User: The target is the circadian clock protein KaiB from Actinomycetes.

Target sequence: MTDYAFRLFVAGQSERSSAAESNLRALAETRLPGGYEMEVVDVVDRPGLAEEQRILATPTVVRLRPLPQLRVVGDLSDPPRVANALDLPGESQEFREEKEAGGA

Starting minibinder: SKKAKRAFRKIYRKMAPLMMDDPEKLEKVKETFLKEFRKMGLPEEFIKDIEKEFDKSIKALKNNEPVEIEEEEEN

Here is the predicted structure of the unmutated complex.
């Protein structure tokens, strides 16, 4: 069982839907090396699920876990903004820049 | 209400193929939802909520920005 789960809503196989899926997957691989669950839902195929979550635009990603649920609309092409909006953990430790809590 | 939820679902299934990441097309979808809901006599409070949700989504698409954080959505 993973701590993070996402549901990406798309409408058909548009270029923006494909871009959103690729962008989300790349972001999750970078920020969640411990694992995640991801489901892609086409609102044309499963309108009941999309309706229950009030999806009014595609693409839209919903972070189902952890609670509370968060969502982002668009093709997800700005990884730092998407990570902030979905409250994902910080980027990899490539810089080794430690931010000491209690720096006072 | 249950009546409003059933009405939303019925219209949503018709409009789902038209949901795109194009703000101008979403405006037309929004107007269709609002028109149909008023025709069915649904409460204005519900219709205003749907209009707000559409407006948030359209704004997000126009600005290439994420939608604001949703605190809860009960299922």
């Amino acid at each position: 069982m993973t701590d993070y789960a996402f549901r990406l809503f798309v409408a058909g196989q548009s270029e923006r839907s494909s871009a959103a899926e690729s962008n989300l997957r790349a972001l999750a691989e970078t920020r969640l090396p411990g694992g995640y669950e991801m489901e892609v839902v086409d609102v044309v195929d499963r309108p009941g699920l999309a309706e229950e979550q009030r999806i009014l635009a595609t693409p839209t990603v919903v972070r189902l876990r952890p609670l509370p649920q968060l969502r982002v609309v668009g093709d997800l092409s700005d990884p730092p903004r998407v990570a902030n909006a979905l409250d994902l953990p910080g980027e990899s430790q490539e810089f080794r820049e430690e931010k000491e809590a209690g720096g006072a | 209400s249950k009546k409003a939820k059933r009405a939303f679902r019925k219209i949503y299934r018709k409009m789902a193929p038209l949901m795109m990441d194009d703000p101008e097309k979403l405006e037309k979808v929004k107007e269709t939802f609002l028109k149909e809901f008023r025709k069915m006599g649904l409460p204005e409070e519900f219709i205003k909520d749907i209009e707000k949700e559409f407006d948030k989504s359209i704004k997000a698409l126009k600005n290439n920005e994420p939608v604001e954080i949703e605190e809860e959505e009960e299922n």

Reply: All structures and changes in binding here are computed, not measured.

User: The binder's loop residue P66 rests against the target's V72 and R81. Does the P66I variant hold on as well as before?

Reply: Yes, just as well in the prediction. I66 keeps both contacts and adds the target's V82, apparently to little effect. The starting design remains the running best.

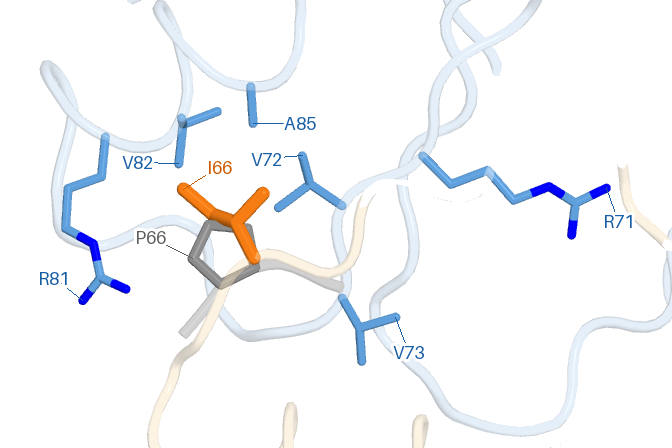
P66I, with the old side chain gray, the new one orange, and target residues including V72, R81 and V82 blue. Here and below, any dashes link polar atoms that lie close in one sampled model; only those that persist from model to model count as bonds in the text.

User: M15, in the binder's first helix, has no stable target contact. What does M15L do to affinity?

Reply: It leaves predicted affinity about unchanged and isn't adopted. L15 also stays off the target, while binder F8 and P17 lose contact with target L56 and V44, respectively.

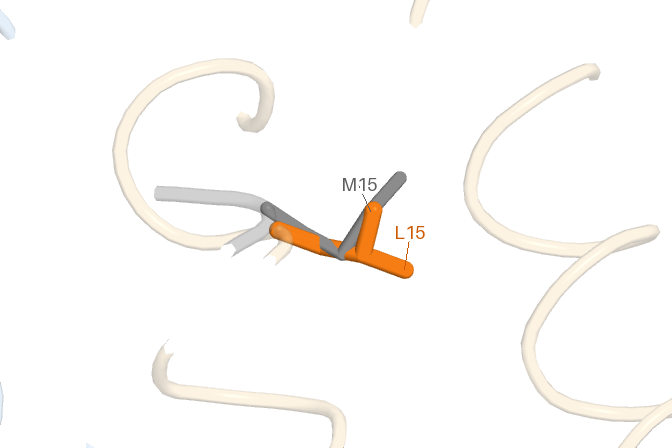
M15L, with no target residue close enough to draw.

User: Binder A16 and M19 lack steady contacts, and S57 grazes target L56, A57 and V73. Do A16Y, M19F and S57N undermine the running best?

Reply: No, predicted binding keeps pace, though none is carried forward. Y16 touches target L56 and hydrogen-bonds to its backbone, N57 meets L56 and A57, and F19 stays unengaged. Extra contacts need not bring a gain.

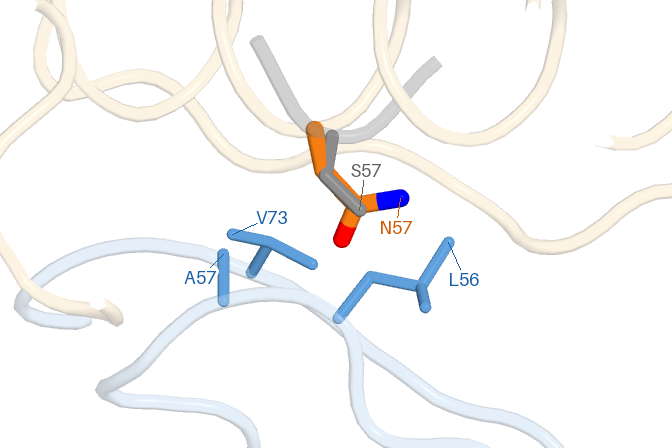
S57N beside target L56, A57 and V73.

User: Binder R13 touches target P47, and binder V67 touches V73. Would you keep R13Y with V67Y?

Reply: Either way; predicted binding hardly shifts, so the running best stands. Y13 still meets P47, while Y67 only skims the target's R71–V73 strand.

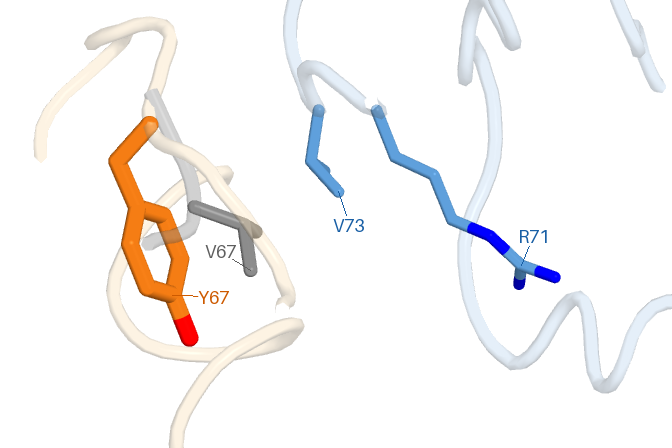
V67Y beside target R71 and V73.

User: Binder Y12 lies against target P47, A50 and E51 and hydrogen-bonds to I55's backbone. Binder K5 grazes E51, and N64 has no steady partner. Does a K5H, Y12H, N64I variant hold on as well?

Reply: No, it is predicted to hold less well. H12 keeps the hydrogen bond but loses P47, H5 and I64 gain nothing, and binder P66 leaves V72 and R81. The smaller ring at 12 may contribute, but it isn't tested alone.

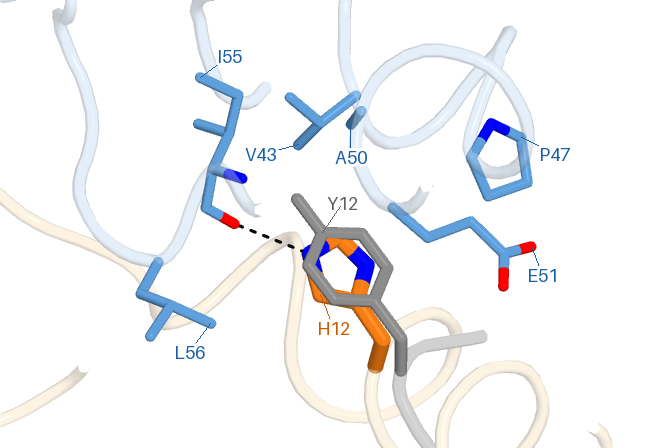
Y12H among target P47, A50, E51 and I55.

User: Back to binder R13, against target P47. Tell me what R13L does to affinity.

Reply: Predicted affinity stays about level, and R13 remains. Leucine also reaches P47, suggesting that this contact needs no charge. Binder F8 loses target L56.

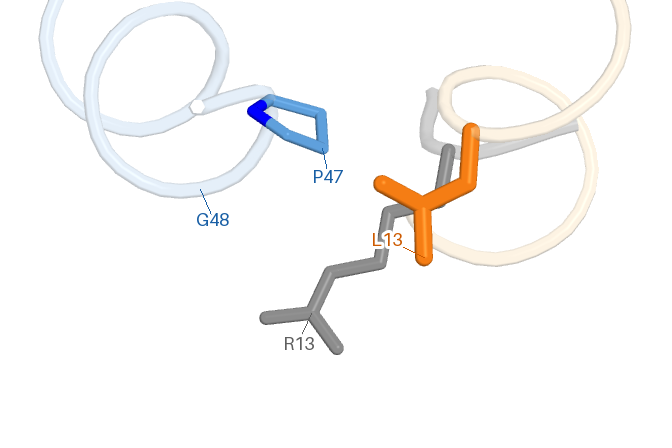
R13L beside target P47 and G48.

User: Binder E53 touches target L56 and salt-bridges R71, S57 grazes the L56 patch, and I11 has no steady contact. Do I11V, E53L and S57I undermine binding?

Reply: No, modelled binding keeps pace, leaving the running best unchanged. L53 meets target R54 and L56, I57 meets L56 and V73, and V11 stays unengaged. Binder M19 gains hydrogen bonds to T58, while P66 loses V72. The gains may offset the lost salt bridge.

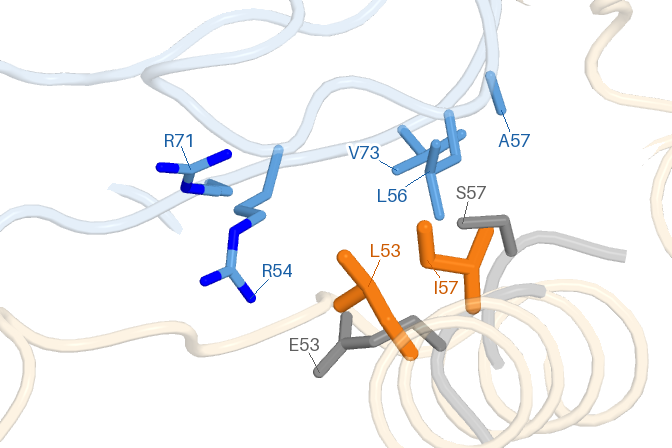
E53L and S57I near target R54, L56, R71 and V73.

User: Binder A60 and L61 both touch target V73, L61 also touches A57, and E53 meets L56 and R71. Would you keep E53Q, A60T and L61Y?

Reply: Drop them; predicted binding suffers. No reliable bound arrangement emerges, so crowding by the larger side chains is only a guess.

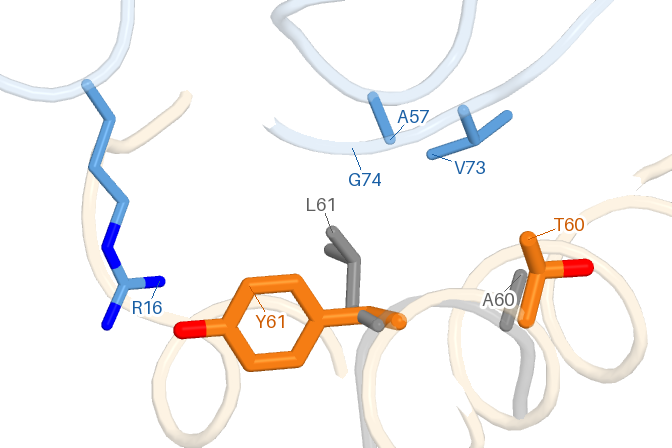
L61Y and A60T overlaid on the earlier pose, near target R16, A57 and V73.

User: Binder M20 brushes target T58, and R13 rests on P47. With R13F and M20G, does it hold on as well?

Reply: Yes, and better in the prediction, making this the running best. F13 covers target P47 and G48, binder G20 and M19 hydrogen-bond to T58's backbone, and F8 reaches R54. Glycine may let the loop fit closer while the ring covers the helix surface, but neither is isolated.

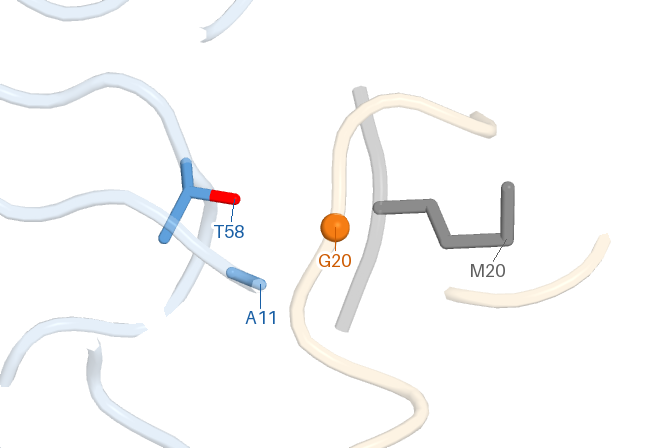
M20G beside target A11 and T58.

User: Binder P17 grazes target V44, and I69 lies against L70 and R71. What do P17L and I69E do to affinity?

Reply: They lower predicted affinity sharply, leaving no dependable pose. Placing a charge against L70 could be costly, as could reshaping the first helix.

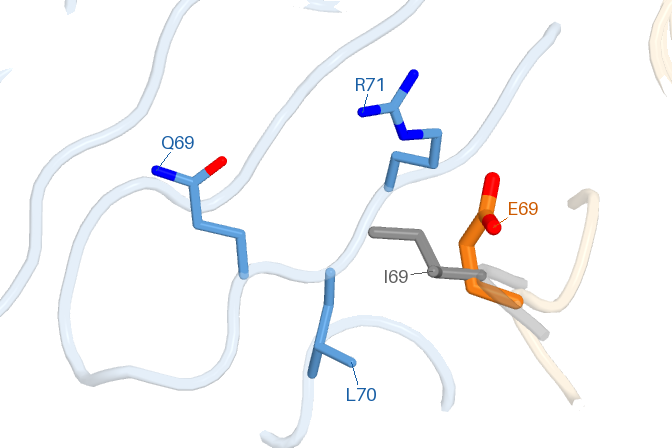
I69E beside target Q69, L70 and R71.

User: Binder M19 touches target L56 and hydrogen-bonds to T58, while E72 has no steady partner. Do M19I and E72L undermine the running best?

Reply: No, they build on its predicted binding and are both kept. I19 meets L56 and A57, without the T58 bonds, and L72 lies against target R71. Binder V67 gains a backbone hydrogen bond with V73, I69 reaches V73, and P66 reaches V82. Nonpolar packing and a better-seated tail may both help.

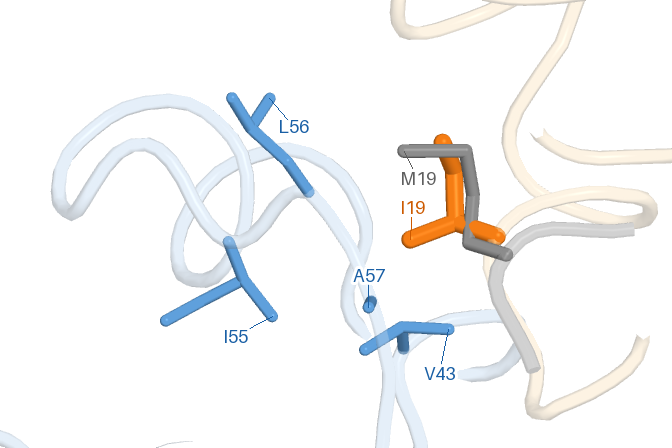
M19I among target V43, I55, L56 and A57.

User: Binder I19 now touches target L56 and A57, and binder I50 has no lasting contact. Keep or drop I19E with I50K?

Reply: Drop them; predicted binding suffers badly, with no trustworthy pose. Glutamate probably suits that nonpolar patch poorly, though K50 might instead disturb the binder's fold.

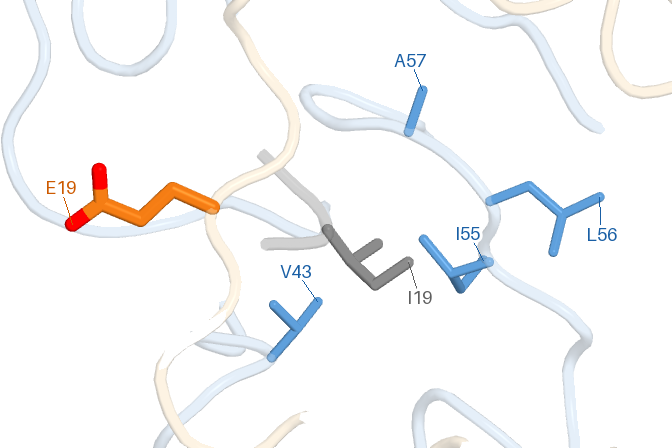
I19E overlaid on the earlier pose, near target V43, L56 and A57.

User: Binder F13 covers target P47 and G48, G20 bonds to T58, and L72 touches R71. Does an F13R, G20M, L72E variant hold on as well?

Reply: No, far less well in the prediction. R13 only brushes P47, M20 loses the backbone bond, and E72 disengages. Binder V67 loses its bond to V73, though N64 gains one to target S77. The three replaced residues seem important as a group.

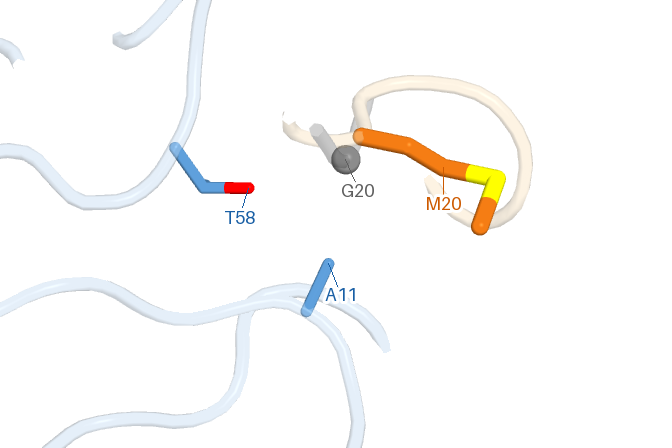
G20M beside target A11 and T58.

User: Binder E71 leans on target P68. What does E71P do to affinity?

Reply: It raises predicted affinity and joins the running best. P71 merely grazes target Q69 and L70, but binder E70 gains a backbone hydrogen bond to R71. Binder I19 reaches V43 and I50 reaches R54, while L61 leaves A57. Proline restricts the backbone, plausibly steadying the tail along the target's strand.

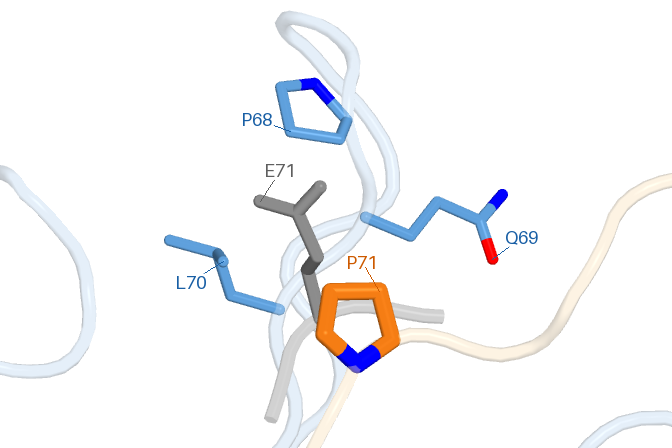
E71P beside target P68, Q69 and L70.

User: Binder A16 skims target V43, V44 and P47, and T32 has no steady contact. P66 touches D78, R81 and V82, with a backbone hydrogen bond to R81. Do A16V, T32I and P66I undermine binding?

Reply: No, they improve it in the prediction, and all are kept. V16 settles on V44 and P47, while I32 stays unengaged. I66 loses D78 and the hydrogen bond but contacts target V72, G74, L76, R81 and V82. Fuller nonpolar packing may outweigh contacts lost elsewhere with A57 and R54. P66I alone makes little difference in the starting design, so any benefit from it likely depends on context.

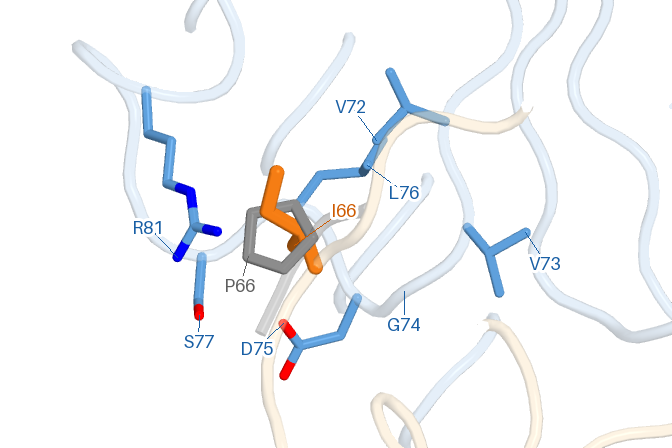
P66I among target V72, G74, L76 and R81.

User: Binder Y12 lies against target A50, E51 and I55 and hydrogen-bonds to I55's backbone. Binder F13 covers P47 and G48, and I19 touches V43 and L56. Would you keep or drop Y12D, F13Y and I19L?

Reply: Drop them; predicted binding suffers greatly. D12 keeps only target E51, Y13 disengages, and L19 just brushes target A11, I55 and L56. Binder F8 loses E51, V16 loses V44 and G20 loses its bond to T58, though F33 reaches L56. Trading a broad ring for a short acid beside the acidic E51 may unseat the first helix, but the other two substitutions could share the blame.

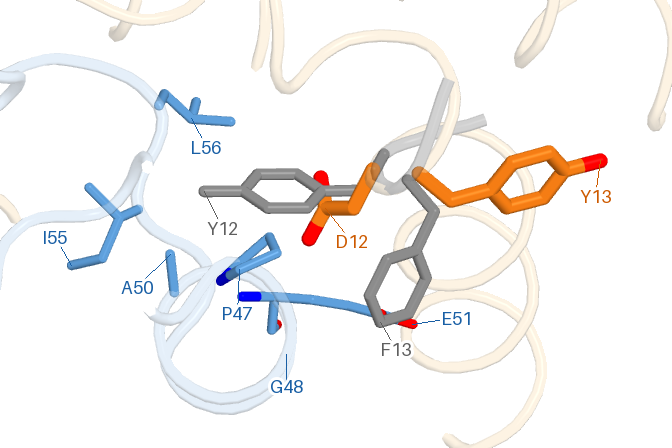
Y12D and F13Y near target P47, G48, A50, E51 and I55.

User: Which design is best overall, and what does this target want?

Reply: The design that adds A16V, T32I and P66I is best, predicted to bind far better than the start, with a confidently modelled interface. In all, it carries R13F, A16V, M19I, M20G, T32I, P66I, E71P and E72L.

Final sequence: SKKAKRAFRKIYFKMVPLIGDDPEKLEKVKEIFLKEFRKMGLPEEFIKDIEKEFDKSIKALKNNEIVEIEPLEEN

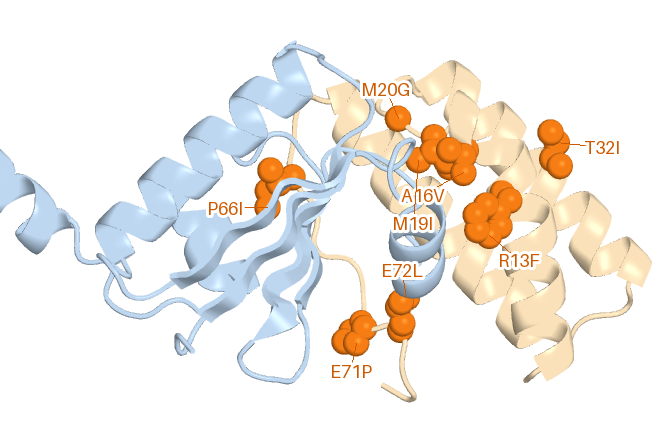
The final complex, with the target pale blue, the binder pale orange and the changed side chains as orange spheres.

In the binder's first helix, the predictions favor aromatic and nonpolar side chains: F8 on target L56, Y12 bonding to I55's backbone, F13 over P47 and G48, and V16 against V44, with R9 salt-bridging E51. In the following loop, they favor branched, nonpolar I19 against V43 and L56, and glycine at 20 for backbone pairing with T58. Binder E53 and F54 also cover L56, with E53 salt-bridging R71.

The favored tail runs along the target's R71–V73 strand, with backbone hydrogen bonds from binder V67, I69 and E70, nonpolar I66 and L72 on either side, and proline at 71, the only substitution that improves predicted binding when tried by itself.

The predictions argue against acidic residues at binder positions 12, 19 and 69, or shrinking Y12, although that evidence comes from combined substitutions.